The binder covers a mostly helical surface of a DUF4924 domain-containing protein from Cytophagales, where hydrophobic patches are bordered by charged loops. All structures and binding outcomes described here come from computation, not experiment.

The target sequence is MNIAENKKRNNISEYIIHMYQTEDLIRVYNFNMDDVRQYVISHIPVEKEEKEELAKWYEMVMENMKEEGIEERGHLSYVQAYVQELSALSAALKTSDEEFKKIYNTAKPHIEESLKFAQGAVKGEVQVCLNGVYGLLLARMNGRDVPQELMEGINAFGSVLSYLSYKYKEARK

The starting binder, a 63-residue miniprotein with three helices, is MDLFDENGKFTDKGLFLAFQAYFFGDRSIKSLKEALRAFGYKTDEEIKEFFSKFSEFLFEEFR

Backbone model:
């Protein structure tokens, strides 16, 4: 079991974000497994046996993406199934969990602004939060300052995802 | 709105607006490459190298 798959039990939001990065990486490498082995897997600091396990995992993800027809855009359905689970959990916690209500109310205006900006391209409040946090990670890779008005919203998105991932893990114990 | 500086390069605000268009737009490989172009990754080879480093970063951070 490789490191990426182990995250499902500990932090489902980190798993989803890692899968989003993996989908984009595969697209950037044009589904060329030889190049992924040479230029990606070779740099990951794990042992040779784990590198071979990781290569098998990348091949499986590539095949799943081809079968679903998402070579240019979109997300794997088994990843989006977790997004739907978190969305259902969010809906339940909005009415039953006082700490989540506070977290959600802080995020709500930023979520609404992002949905308006998306003009229907993004559907769902949890999806907005995931897209925002993934975008922050891309920006951090470049060492660029994030404008303050965007950071407030992304921090609120992170708080929503962190709380949902905590409750998700708690429910599966 | 200061999307570009006096040298014709994206400002920080212009750069994050470009990323917002990608993440809240069509999420295509074309849009991704356009967003990375704003960070200066203009060739396919540069974009591949970016994603190789991103993978290494995530494996360290999500360990």
């Amino acid at each position: 079991m490789n490191i990426a798959e182990n995250k499902k039990r500990n932090n489902i939001s980190e798993y989803i974000i890692h899968m989003y990065q993996t989908e984009d990486l595969i697209r950037v490498y044009n589904f060329n497994m030889d190049d992924v082995r040479q230029y990606v897997i070779s740099h990951i600091p794990v042992e040779k046996e784990e590198k071979e396990e990781l290569a098998k995992w990348y091949e499986m993800v590539m095949e799943n993406m081809k079968e679903e027809g998402i070579e240019e855009r979109g997300h794997l359905s088994y990843v989006q199934a977790y997004v739907q689970e978190l969305s259902a959990l969010s809906a339940a916690l909005k009415t039953s969990d006082e700490e989540f209500k506070k977290i959600y109310n802080t995020a709500k205006p930023h979520i609404e602004e992002s949905l308006k900006f998306a003009q229907g391209a993004v559907k769902g409040e949890v999806q907005v939060c995931l897209n925002g946090v993934y975008g922050l990670l891309l920006a951090r890779m470049n060492g660029r300052d994030v404008p303050q008005e965007l950071m407030e919203g992304i921090n609120a998105f992170g708080s929503v995802l962190s709380y949902l991932s905590y409750k998700y893990k708690e429910a599966r114990k | 709105m200061d999307l570009f500086d006096e040298n014709g390069k994206f400002t920080d605000k212009g750069l994050f607006l470009a990323f917002q268009a990608y993440f809240f737009g069509d999420r295509s490989i074309k849009s991704l490459k356009e967003a990375l172009r704003a960070f200066g990754y203009k060739t396919d080879e540069e974009i591949k190298e970016f994603f190789s480093k991103f993978s290494e970063f995530l494996f360290e951070e999500f360990r």

Each design makes one change to the baseline, the best binder so far.

What does K13R do in the binder's first helix? It is predicted to be harmless, and the baseline stays. Arginine keeps lysine's salt bridge to target Glu149 and adds packing against Pro147, so either positive side chain seems to serve.

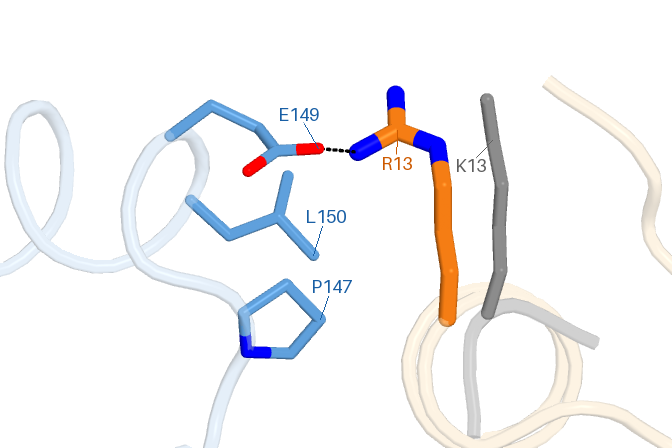
K13R is shown with the old side chain gray, the new one orange, and target Pro147, Glu149 and Leu150 blue. Each close-up shows one of several predicted models, with close polar atoms joined by dashes; the text follows the consensus of the predictions, so the two can differ.

How does F59Y fare in the third helix? The change is predicted to be tolerated, without displacing the baseline. Phenylalanine rests against target Ile3, His18, Ile44 and Leu54. Tyrosine keeps both isoleucines and reaches Val46 instead of the others, apparently an even trade.

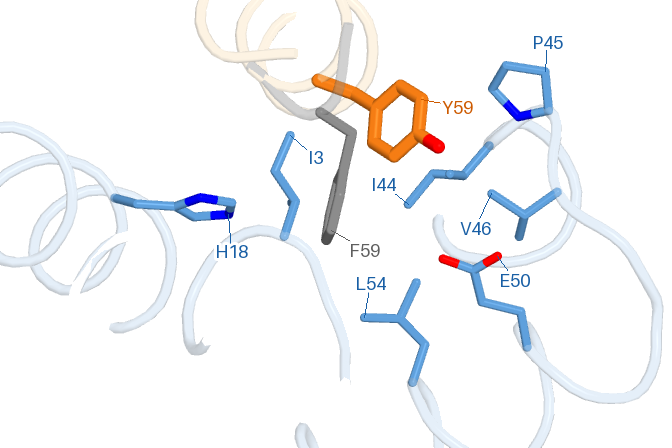
F59Y is shown with target Ile3, His18, Ile44, Val46 and Leu54.

What happens with F23V, in the first helix? It is expected to help, and this design becomes the baseline. Phenylalanine lies against target Tyr134, Gly135 and Leu138. Valine keeps the backbone hydrogen bond to Asn131 and nestles against Asn131 and Gly135, while binder Phe10 gains a backbone hydrogen bond to target Arg144. A smaller side chain may let the helix settle better.

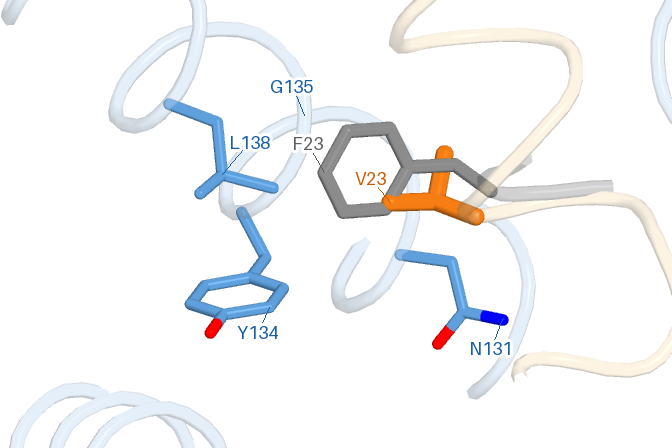
F23V is shown with target Asn131, Tyr134, Gly135 and Leu138.

Does reversing a third-helix charge with E56K matter? It is predicted to be harmless and is not carried forward. Glutamate leans on target His43, which lysine only grazes, suggesting that this contact contributes little.

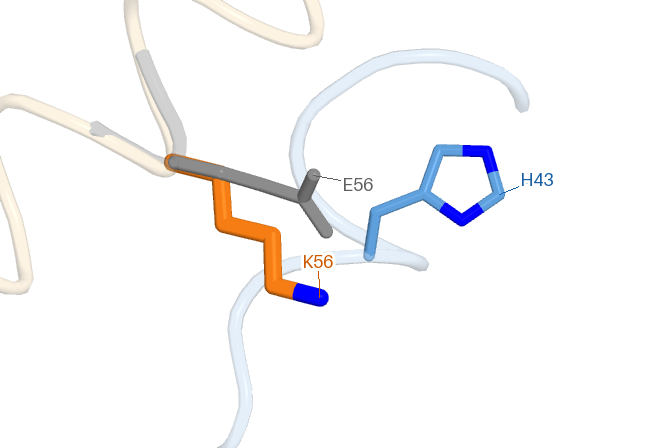
E56K is shown beside target His43.

What about F57Y, next along the helix? This is also predicted to be tolerated, leaving the baseline unchanged. Both rings lie against target Met141, and the added hydroxyl finds no partner.

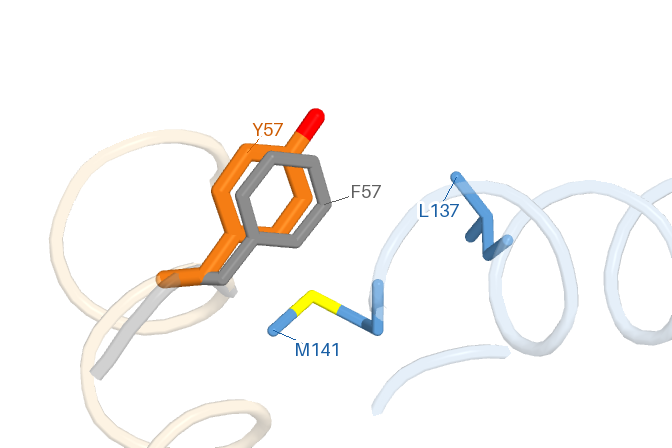
F57Y is shown with target Leu137 and Met141.

How does K53V affect the same helix? It is expected to hurt. Valine sits against target Met141, which lysine hardly reaches, but binder Ser55 loses its hydrogen bond to target Gln21. Valine's branched side chain is poorly suited to helices and may disturb this one.

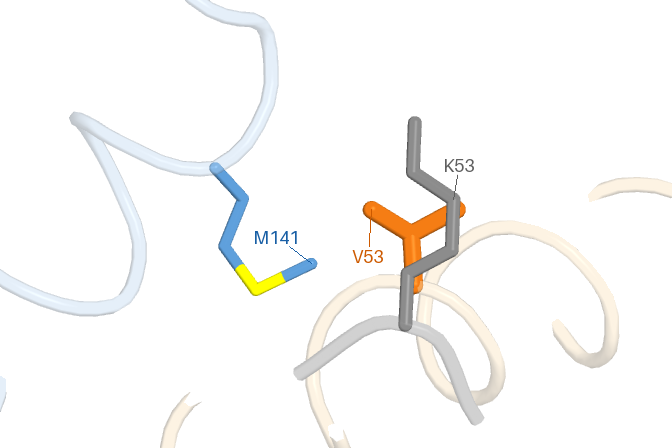
K53V is shown beside target Met141.

What follows from S52K, one position earlier? The design is about level by the score, so serine stays. Serine's hydrogen bond to the backbone of target Tyr39 gives way to lysine packing along Tyr39 and His43. That bond is evidently replaceable.

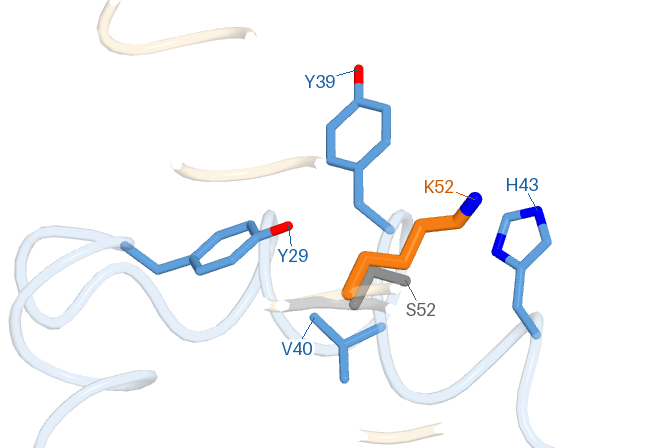
S52K is shown with target Tyr29, Tyr39, Val40 and His43.

What does F19W bring to the first helix? It is predicted to be advantageous and joins F23V in the baseline. Tryptophan preserves phenylalanine's packing on target Leu138 and Ala139, and adds a hydrogen bond to Asn142, which binder Tyr41 gives up. Binder Thr11 also gains a backbone hydrogen bond to target Arg144. A ring with an NH donor probably suits this boundary between greasy and polar surface.

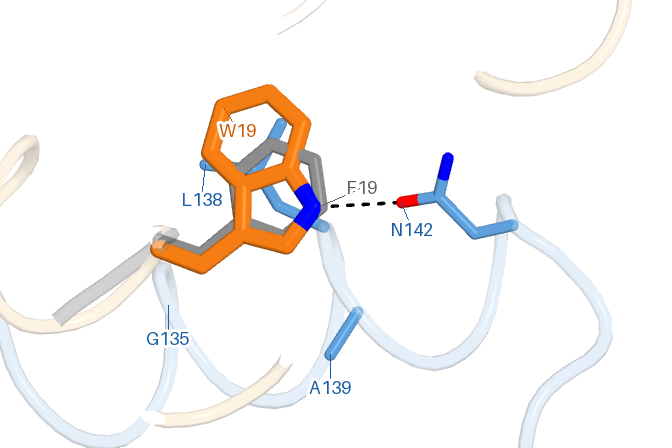
F19W is shown with target Gly135, Leu138, Ala139 and Asn142.

How does S52L compare with the baseline? It is predicted to be very damaging. Leucine touches target His43 and loses the bond to Tyr39, but lysine lost that too without penalty. Far away, binder Phe10 and Thr11 lose their bonds to target Arg144, hinting at a wider shift that the local contacts do not explain.

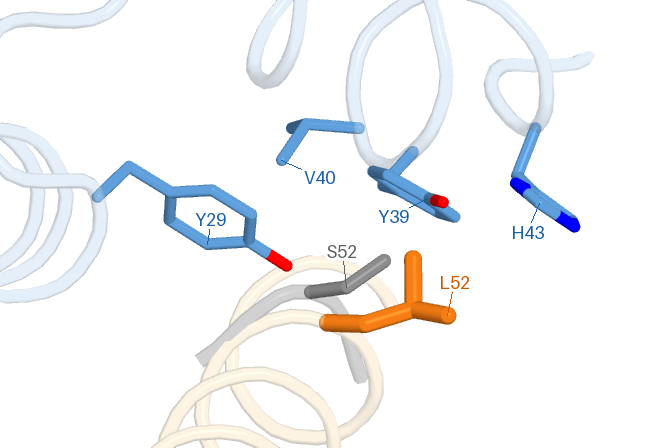
S52L is shown with target Tyr29, Tyr39, Val40 and His43.

What does L32R do in the second helix? It is expected to hurt badly. Leucine packs against target Asp24, which might seem a natural partner for arginine, but the new model is too uncertain to read contacts from. One possibility is that a long, charged side chain disrupts the packing here.

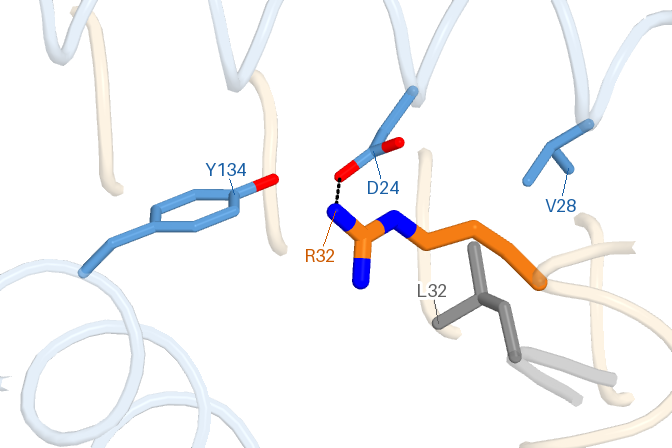
L32R is shown with target Asp24, Val28 and Tyr134.

And I29L, in the same helix? This design is inferior by the score. Leucine retains isoleucine's contacts with target Arg27 and Val28 and the backbone hydrogen bond to Glu72, but no longer packs against Glu72. Isoleucine's branching may fit this spot more closely.

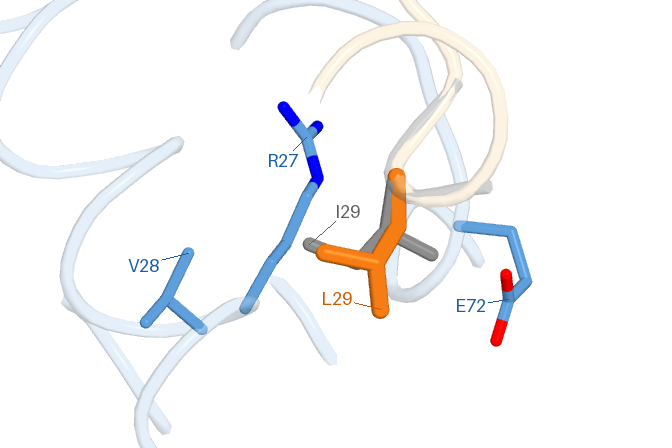
I29L is shown with target Arg27, Val28 and Glu72.

What is the effect of D12F, early in the first helix? It is predicted to be very harmful. Aspartate forms a salt bridge with target Arg144 and touches Asp145 and Pro147, whereas phenylalanine keeps only Pro147. The neighboring backbone bonds to Arg144 vanish too, suggesting that the negative charge anchors this stretch.

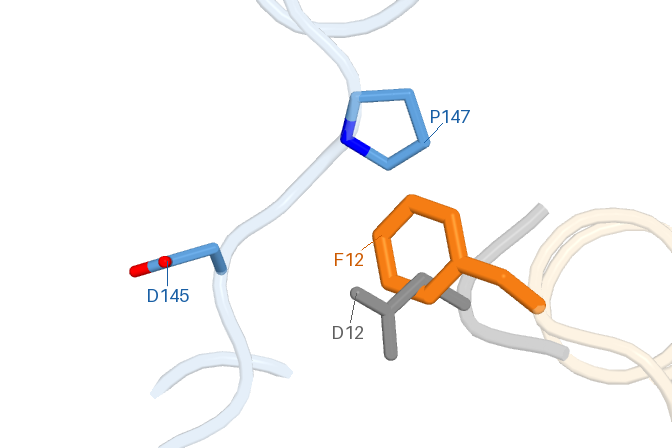
D12F is shown with target Asp145 and Pro147, the old binder laid onto the new pose.

How does the third helix take F50Y? The design is far inferior by the score. Phenylalanine fits against target Leu138, Met141 and Asn142. Tyrosine gains a hydrogen bond to the Leu138 backbone but loses Asn142, and the binder's backbone bonds to target Arg144 disappear. Accommodating the hydroxyl may cost more than its bond returns.

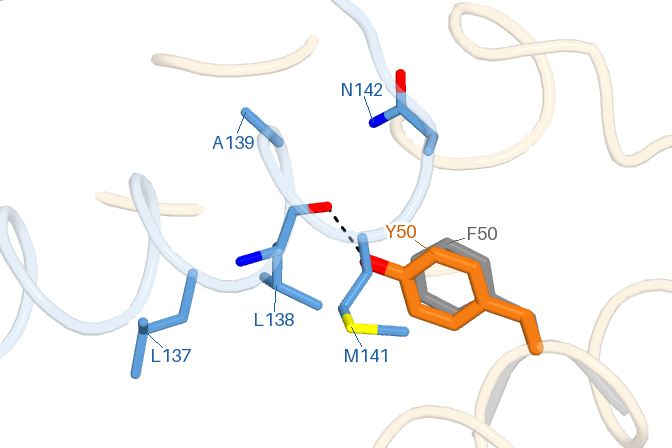
F50Y is shown with target Leu137, Leu138, Ala139, Met141 and Asn142.

What about the same substitution near the binder's end, F62Y? It is predicted to be harmless, and the baseline stands. Phenylalanine touches target Lys7, Glu14 and Ile17, while tyrosine touches Ile3 and Lys7 and hydrogen bonds to Glu14. These charged neighbors seem to accept either ring.

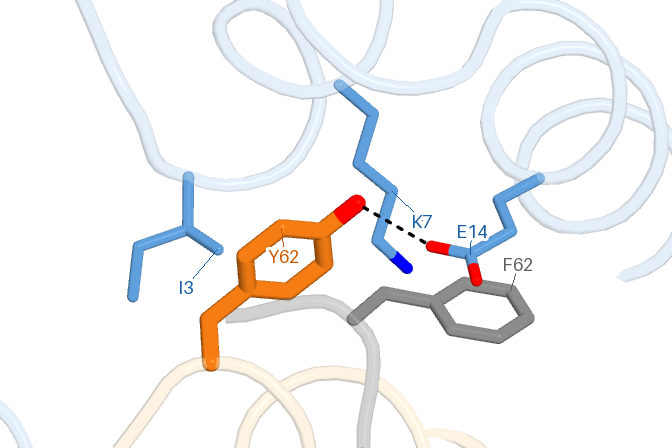
F62Y is shown with target Ile3, Lys7 and Glu14, the old binder laid onto the new pose.

What comes of F54T, midway along the third helix? The change is predicted to be damaging. Phenylalanine spans target Gln21, Tyr134, Leu137, Leu138 and Met141. The smaller, polar threonine loses Tyr134 and Leu138, probably leaving this largely hydrophobic pocket underfilled.

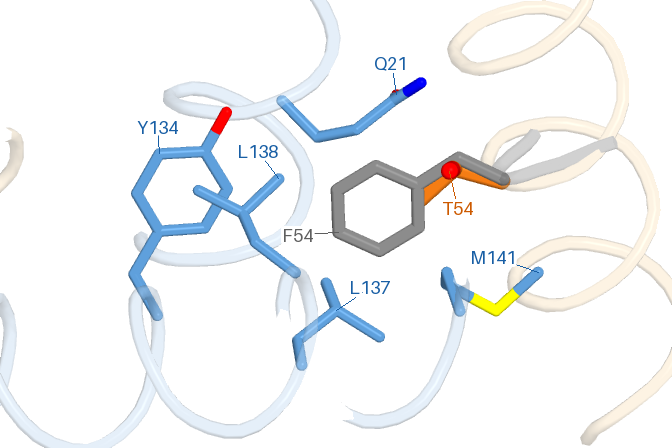
F54T is shown with target Gln21, Tyr134, Leu137, Leu138 and Met141.

Where does S52Y land? It is expected to hurt. Tyrosine replaces serine's hydrogen bond with packing on target Tyr39, Val40 and His43, yet the distant backbone bonds to Arg144 are lost, as with leucine. Since lysine is tolerated, rigid or branched bulk may matter more than length.

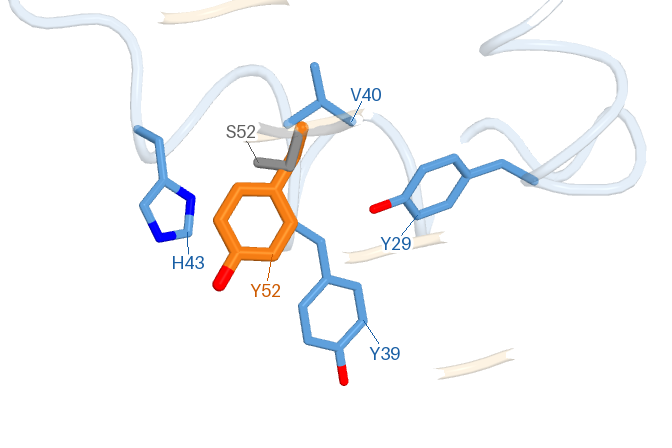
S52Y is shown with target Tyr29, Tyr39, Val40 and His43.

How does F57H fare? It is predicted to be harmful. Histidine still touches target Met141, so the local contacts offer little explanation, though the backbone bonds to Arg144 again disappear. Methionine may prefer the larger, less polar ring that phenylalanine and tyrosine share.

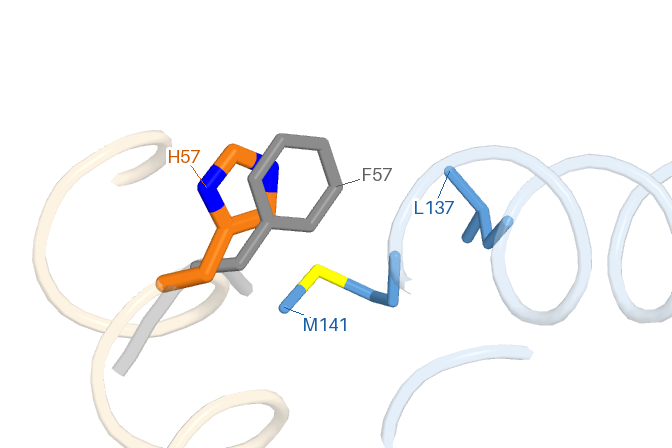
F57H is shown with target Leu137 and Met141.

What does F59L do? This design is inferior by the score. Leucine holds target Ile3 and Ile44 but loses His18 and Leu54. Tyrosine also lost those, but reached Val46 and was tolerated, so an aromatic ring's breadth may be what counts.

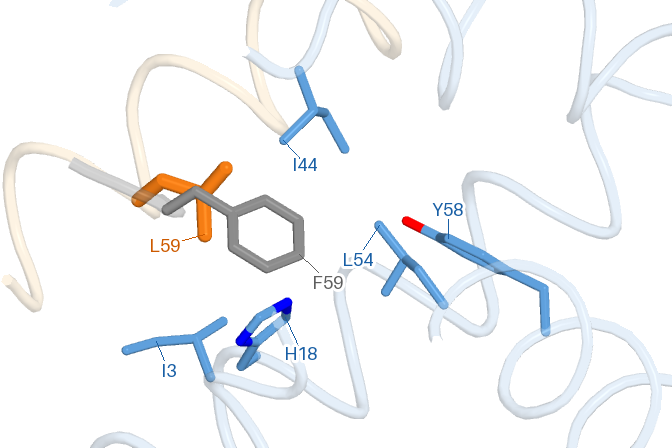
F59L is shown with target Ile3, His18, Ile44, Leu54 and Tyr58.

The best design carries F19W/F23V. It is far superior to the starting binder by the score, and its interface is modelled with confidence.

Its sequence is MDLFDENGKFTDKGLFLAWQAYVFGDRSIKSLKEALRAFGYKTDEEIKEFFSKFSEFLFEEFR

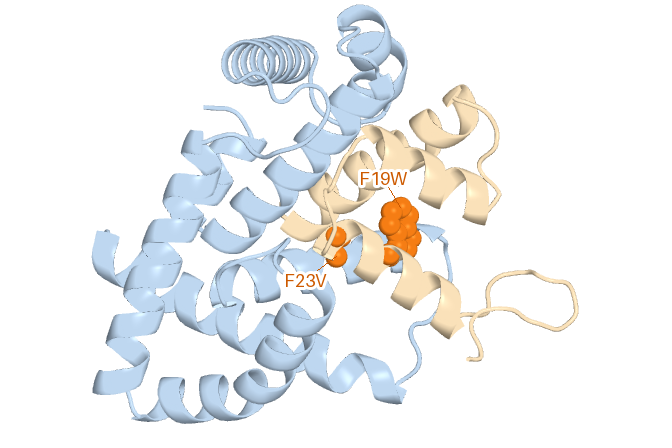
The final complex shows the target in pale blue and the binder in pale orange, with the F19W/F23V side chains as orange spheres.

So what does this target want from a binder? In the first helix, the predictions favor compact Val23 against target Gly135, Trp19 reaching target Asn142, and negatively charged Asp12 beside target Arg144. Backbone bonds from binder Phe10 and Thr11 to that arginine are missing in many poorer designs. In the second helix, they favor Ile29 over leucine and Leu32 over arginine.

In the third helix, they favor Phe50 and Phe54 on the target patch around Leu138 and Met141, with phenylalanine or tyrosine at binder positions 57, 59 and 62. Serine or lysine suits position 52, and lysine suits 53 better than valine. Binder Phe16, Phe24 and Phe51 also pack extensively in the model, though they remain untested.

The predictions argue against removing the charge at binder position 12, adding a hydroxyl at 50, putting leucine or tyrosine at 52, or shrinking the rings at 54, 57 and 59. A new contact or hydrogen bond does not by itself improve predicted binding, because the rest of the interface has to stay in place around it.